Biochemist: Our target is a bacterial SnoaL-like domain-containing protein, and the binder is an antibody Fv.

Target sequence: MDIKAYWQAVLRQDTPAIREYFWEDAYICWHNTDERFTVEEFIRANCEYPGQWDGEVKRLVQDGDQIAVAVRVWTEDGASSFHAVSFLTVRQGKICAIDEYWGEDGEPPQWRKEKQIGTPIGAGYGDEK

Starting design: VH: QVQLQESGPGLVKPSETLSLTCTVSGFSVSDYDLHWVRQAPGKGLEWLGVIDLSGNTEYNTPFTSRLTISVDTSKNQFSLKLSSVTAADTAVYYCARSRLTYLDHWGQGTLVTVSS VL: EIVLTQSPDFQSVTPKEKVTITCRASQSVSSSSHWYQQKPDQSPKLLIKHADRLHSGIPSRFSGSGSGTDFTLTINSLEAEDAATYYCQQGFNNPWTFGQGTKLEIK

Here is the predicted structure of the unmutated complex.
Amino acid sequence: MDIKAYWQAVLRQDTPAIREYFWEDAYICWHNTDERFTVEEFIRANCEYPGQWDGEVKRLVQDGDQIAVAVRVWTEDGASSFHAVSFLTVRQGKICAIDEYWGEDGEPPQWRKEKQIGTPIGAGYGDEK
Amino acid sequence: QVQLQESGPGLVKPSETLSLTCTVSGFSVSDYDLHWVRQAPGKGLEWLGVIDLSGNTEYNTPFTSRLTISVDTSKNQFSLKLSSVTAADTAVYYCARSRLTYLDHWGQGTLVTVSS
Amino acid sequence: EIVLTQSPDFQSVTPKEKVTITCRASQSVSSSSHWYQQKPDQSPKLLIKHADRLHSGIPSRFSGSGSGTDFTLTINSLEAEDAATYYCQQGFNNPWTFGQGTKLEIK
Repeated sequence: MDIKAYWQAVLRQDTPAIREYFWEDAYICWHNTDERFTVEEFIRANCEYPGQWDGEVKRLVQDGDQIAVAVRVWTEDGASSFHAVSFLTVRQGKICAIDEYWGEDGEPPQWRKEKQIGTPIGAGYGDEK
Repeated sequence: QVQLQESGPGLVKPSETLSLTCTVSGFSVSDYDLHWVRQAPGKGLEWLGVIDLSGNTEYNTPFTSRLTISVDTSKNQFSLKLSSVTAADTAVYYCARSRLTYLDHWGQGTLVTVSS
Repeated sequence: EIVLTQSPDFQSVTPKEKVTITCRASQSVSSSSHWYQQKPDQSPKLLIKHADRLHSGIPSRFSGSGSGTDFTLTINSLEAEDAATYYCQQGFNNPWTFGQGTKLEIK
């Protein structure tokens, strides 16, 4: 299973391509919103969502039939940006389960900025987009 | 700003190993999939291989026995070694980085000539 | 291996004309087909990603379309600076592959 091609299909909202990655009885959970989907429900949730999306893999760990992937995704117009972490269980090259966690990108809260707690992640490498 | 720059010898003798380094700035080599692509004079683009952000490599079929792609995180560089070269390996070599399925930034390219 | 076949191999065109270049994949690549421009003595530059999405900073006279096996790059009102070789690329499966290229010359 090619995780980058899978995320390409998800972000392009390519219904036939997405479906081919899943076992028919697979399930997908979005833990940040307490939602469990069948494959067809997940396809609708993803593909009916507005915007033109792109993304990049930030981290990938595979251990046997378990994949953990962190992605950054954004709309082409720059209006929305998210990080997500997915834990995928794969069987014979197809997904049978996903546990996924979404967080919207944003500014640090004011109280941490005022106390100067933390530094930008990209410090020392120039401006990464 | 995102930049990639190839470096290495421009002339390599037949049967020896071609060795190139790509130095990057504006991002960490450990955060992206990193590719080598070449172009023989007057010819098209040929994908050589990739090292993914986890350190796994995939090589184009003709090169599996001769090609090594590796990363040096401490220098923010990645490299190519192609062993047992012939005149057919004369090309401009590009390093590039990918997002998902496309190459969003390319180096300038460096010409490597394989000649006696 | 997925073979990408471009058409035409070469085209000489008059400025202001519309140009259409095609790319056909030997099997479906979904929307994982992308277009690059390579001007003489330069590295390739991304033009169109995901079959039909214009990359940032690319002039709007460029557009892409297609899905599955058949993809098209269109250049509306060609300009002299568009003289270049154009490549399609698939990233659906390893090994990644490029089309053989389409060279455009401006009369």

Numbering runs sequentially along each chain. Where does the antibody sit?

Structural biologist: Across a helical patch carrying target K4, Q8 and R12, and the strand from W53 to L60. Every structure and outcome here comes from a model, with nothing measured.

Biochemist: Light S31 rests against target R12. Would S31E compromise the antibody's hold?

Structural biologist: Yes, severely, in the prediction. The candidate has no reliable pose, so its contacts can't be read. Glutamate might seem a good partner for R12, but target D14 is also close and may repel it. The starting design remains our reference.

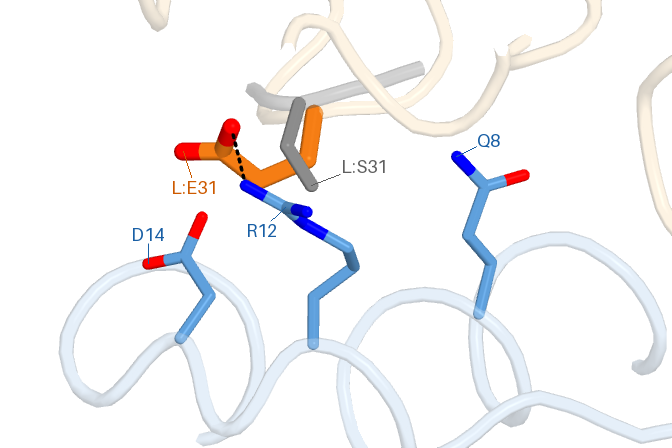
Light S31E, with the old side chain gray, the new one orange, and target Q8, R12 and D14 blue. The close-ups each come from a single predicted structure, whose polar contacts are dashed; the text goes by what most predictions agree on, which may be fewer bonds.

Biochemist: Heavy T101, in CDR-H3, lies against target Q8 and hydrogen-bonds to it. Does binding survive T101N intact?

Structural biologist: Yes, predicted binding is about the same. Asparagine keeps both interactions, so another compact polar side chain apparently serves. With no gain, the reference keeps threonine.

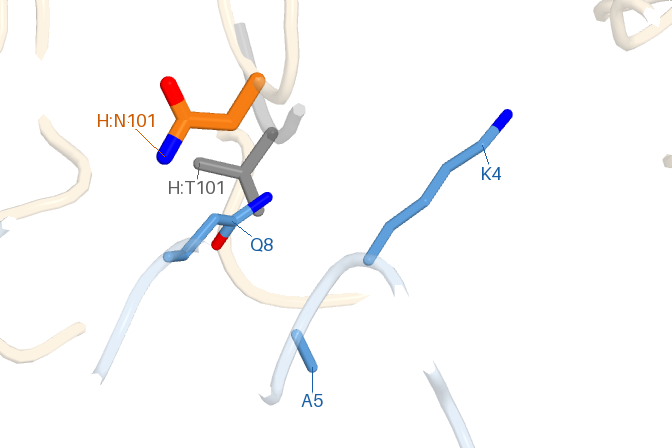
Heavy T101N beside target K4, A5 and Q8.

Biochemist: Light D52, in CDR-L2, forms a salt bridge with target R12. Is D52Y favourable or unfavourable?

Structural biologist: It is predicted to be strongly unfavourable, and the antibody can't be placed with confidence. Losing the charge that complements R12 is a plausible cause, though the bulky ring could contribute. Aspartate stays.

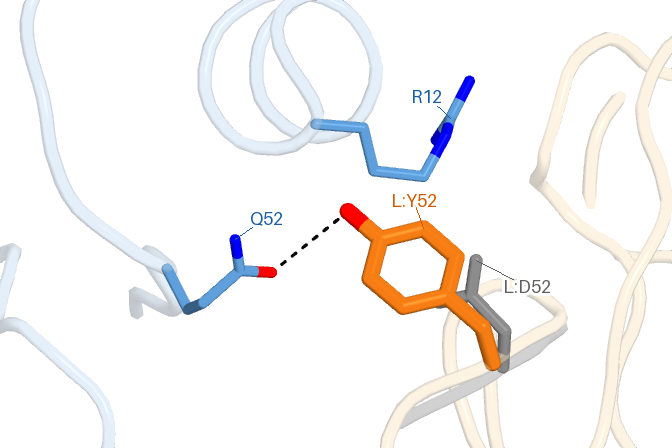
Light D52Y with target R12 and Q52.

Biochemist: Heavy S54, in CDR-H2, hydrogen-bonds to the backbone of target L60. Would you expect S54N to destabilise the complex?

Structural biologist: No, modelled stability hardly changes. Asparagine makes the same backbone bond, suggesting that a hydroxyl or an amide will do. The reference is unchanged.

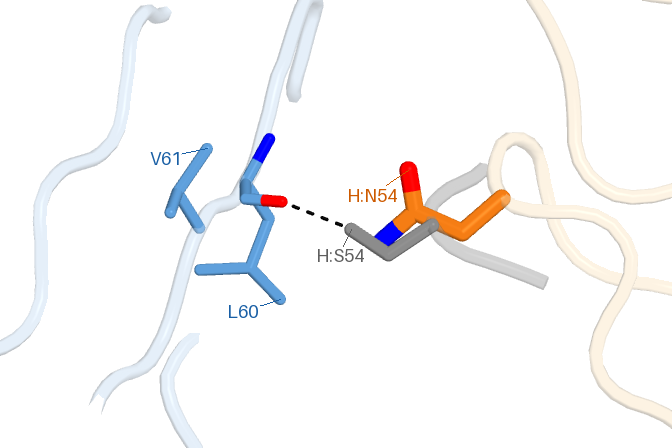
Heavy S54N near target L60 and V61.

Biochemist: Light S32, in CDR-L1, only grazes target Q8. Does S32A compromise binding relative to the reference?

Structural biologist: No, it's a predicted improvement. Alanine settles against Q8, and neighbouring light S31 gains a hydrogen bond to that glutamine, although heavy D33 loses its packing against target K4. A methyl group may fit this spot better than a hydroxyl that needs a partner. This candidate becomes the reference.

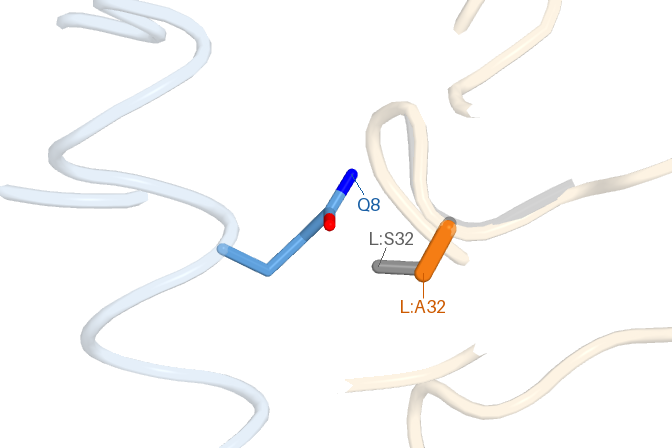
Light S32A beside target Q8.

Biochemist: In the same loop, light S30 hydrogen-bonds to target D14. Would S30T loosen the hold?

Structural biologist: Unlikely; the hold is expected to tighten. Threonine gives up that bond and leans on target A17. I infer that its extra methyl finds a useful nonpolar contact on the helix. S30T joins S32A in the reference.

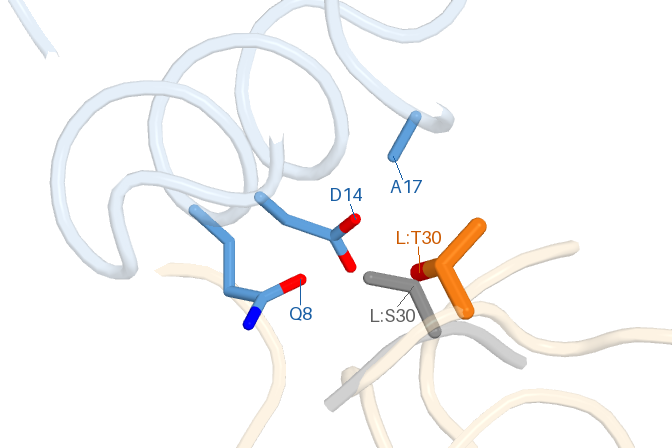
Light S30T with target Q8, D14 and A17.

Biochemist: Heavy T101 now sits against target A5 and Q8. Does binding survive T101H?

Structural biologist: No, predicted binding weakens sharply, and no trustworthy pose emerges. Since asparagine is tolerated in the earlier background, the likely trouble is fitting a larger, rigid ring so near the helix. We keep threonine.

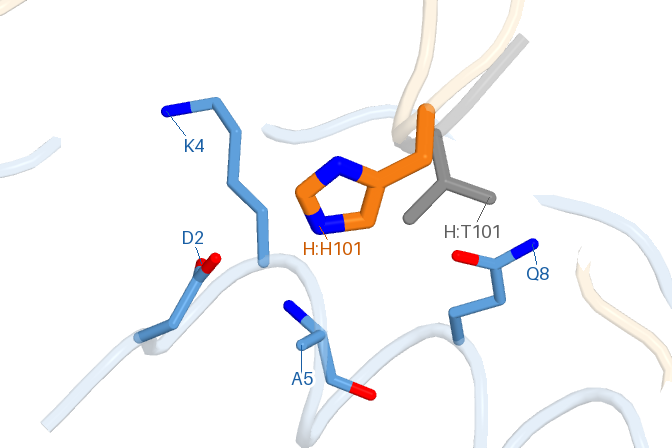
Heavy T101H among target D2, K4, A5 and Q8.

Biochemist: Heavy R99, in CDR-H3, makes salt bridges with target E56 and E128 and lies against W74. Is R99H favourable or unfavourable?

Structural biologist: Neither; it looks neutral in the model. Histidine touches E56 and hydrogen-bonds to it, while heavy L100 picks up target W7. Those contacts may offset the lost salt bridges and W74 packing. Arginine remains in the reference.

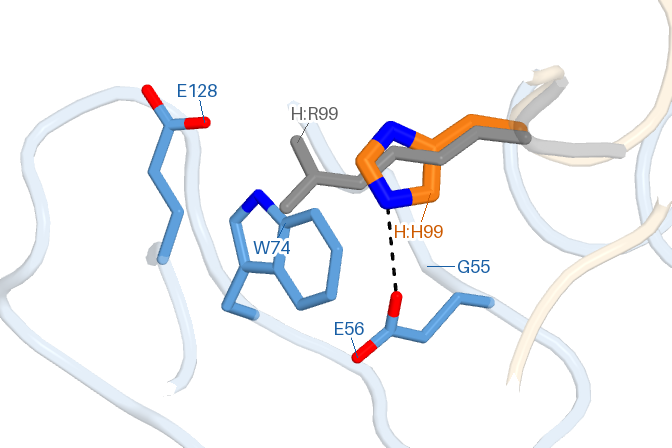
Heavy R99H with target G55, E56, W74 and E128.

Biochemist: Heavy D33, in CDR-H1, pairs its charge with target K4. Would you expect D33T to destabilise the complex?

Structural biologist: Yes, the complex is predicted to be less stable. Threonine scarcely reaches K4, and light T30 loses target A17. Heavy R99 and L100 gain packing against target E56 and W7 respectively, but that apparently can't make up for the missing salt bridge. Aspartate is retained.

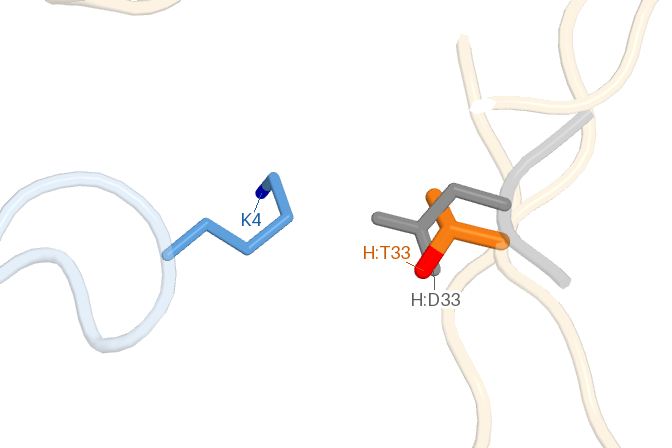
Heavy D33T beside target K4.

Biochemist: Heavy F27, also in CDR-H1, just brushes target Y125. Does F27Y compromise binding?

Structural biologist: No, computed binding roughly matches the reference. Tyrosine's contact with Y125 is equally marginal, so the added hydroxyl probably has little to do. Elsewhere, light S31 loses a backbone hydrogen bond with target Q8 at no evident cost. The substitution isn't carried forward.

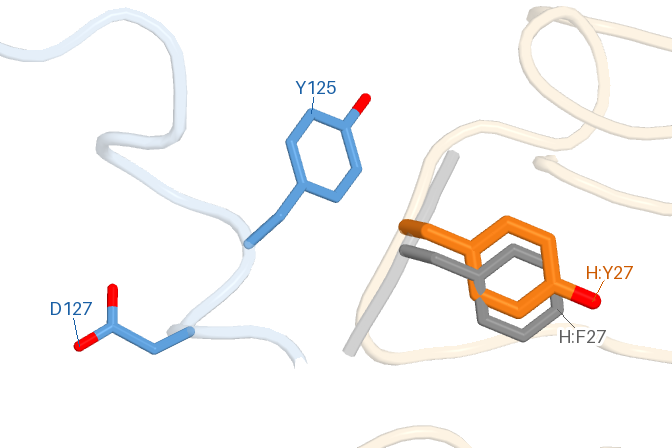
Heavy F27Y near target Y125 and D127.

Biochemist: Light R53, in CDR-L2, contacts target Q52 and hydrogen-bonds to the W53 backbone, while lying near the like charge of R12. Would R53L compromise the hold?

Structural biologist: Yes, the modelled hold weakens. Leucine lies against target R12, Q52 and E76 but can't make the hydrogen bond, and heavy L53 loses contact with target K58. The bond to W53 may be worth more than relief from charge repulsion. Arginine stays.

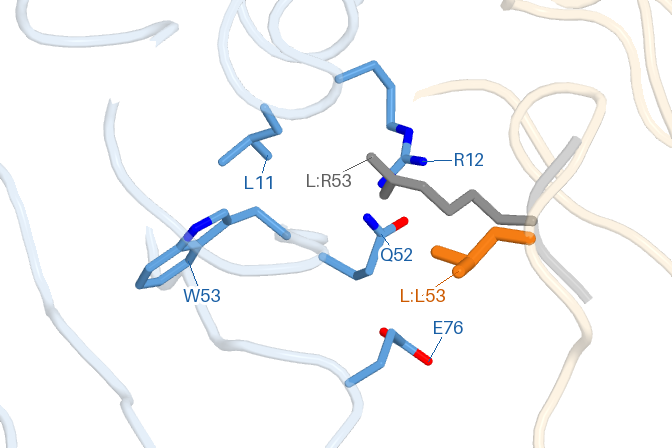
Light R53L with target L11, R12, Q52, W53 and E76.

Biochemist: Light S31 now hydrogen-bonds to target Q8 and D14, including a backbone bond with Q8. Does binding come through S31L intact?

Structural biologist: Yes, essentially intact in the prediction. Leucine trades those bonds for packing against target R12 and D14, and light H50 loses its hydrogen bond to Q8. The packing seems to compensate. That points to charge more than size as glutamate's problem here, though the backgrounds differ. The reference keeps serine.

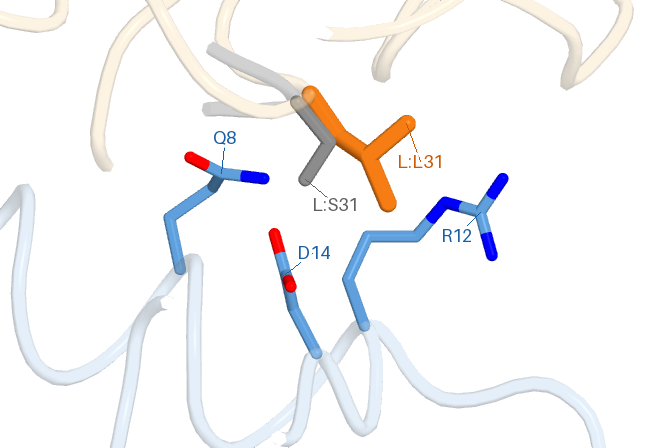
Light S31L beside target Q8, R12 and D14.

Biochemist: Heavy L100, in CDR-H3, nestles against target Q8 and G55. Is L100N favourable or unfavourable?

Structural biologist: Unfavourable by a wide margin, the model predicts, with no dependable pose to inspect. Leucine spans the gap between helix and strand, and a polar amide probably fills it poorly and is costly to bury. Leucine stays.

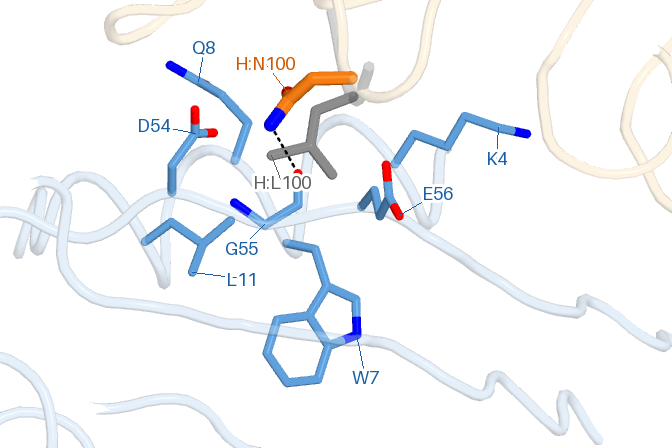
Heavy L100N among target K4, W7, Q8, L11, D54, G55 and E56.

Biochemist: Light P95, in CDR-L3, has no consistent contact with the target. Would you expect P95I to destabilise the complex?

Structural biologist: No, the complex is predicted to be stabilised. Isoleucine makes no lasting target contact either, though heavy L100 gains packing against target W7. The contacts don't really explain the result; replacing proline might act indirectly through loop shape. This candidate becomes the reference.

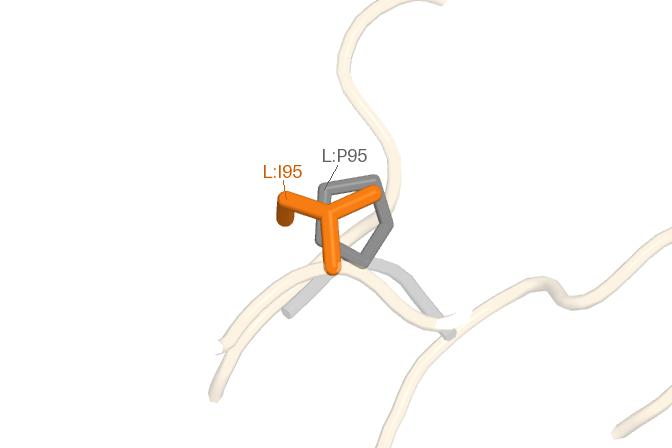
Light P95I, with no target residue near enough to be drawn.

Biochemist: Which design comes out best overall?

Structural biologist: The one carrying light S30T+S32A+P95I, with the heavy chain unchanged. Its predicted binding is far better than the starting design's, and its interface is modelled with confidence.

Final design: VH: QVQLQESGPGLVKPSETLSLTCTVSGFSVSDYDLHWVRQAPGKGLEWLGVIDLSGNTEYNTPFTSRLTISVDTSKNQFSLKLSSVTAADTAVYYCARSRLTYLDHWGQGTLVTVSS VL: EIVLTQSPDFQSVTPKEKVTITCRASQSVTSASHWYQQKPDQSPKLLIKHADRLHSGIPSRFSGSGSGTDFTLTINSLEAEDAATYYCQQGFNNIWTFGQGTKLEIK

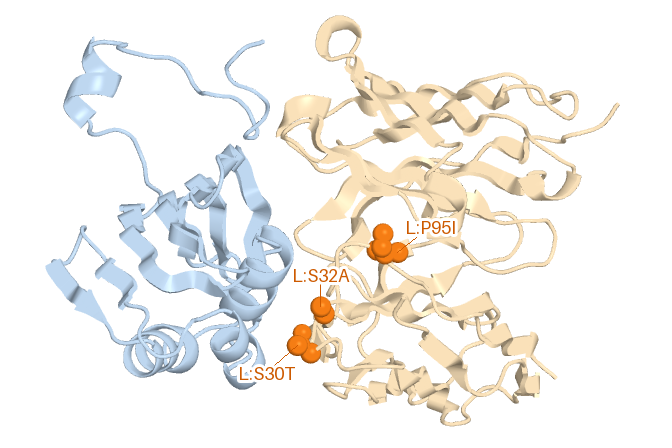
The whole final complex, with the target pale blue, the binder pale orange and the side chains that differ from the start as orange spheres.

Biochemist: So what does this target want from a binder?

Structural biologist: The predictions favour a hydrophobic heavy L100 against target W7, Q8 and G55, with acidic partners for the helix's positive charges: heavy D33 for K4 and light D52 for R12. They also favour light R53, which can hydrogen-bond to the target W53 backbone. Heavy Y32 and Y102 and light K49 and H50 supply polar contacts to target D54 or E56, though no substitution tests them.

In CDR-L1, the preference is for small side chains that fit against the target, threonine at light 30 and alanine at light 32. Isoleucine is favoured over proline at light 95, for unclear reasons. There is latitude for asparagine at heavy 54 or 101, histidine at heavy 99, tyrosine at heavy 27 and leucine at light 31, each taken singly.

The predictions argue against glutamate at light 31, a bulky ring at heavy 101, a polar amide at heavy 100, leucine at light 53, and giving up the acid at either heavy 33 or light 52.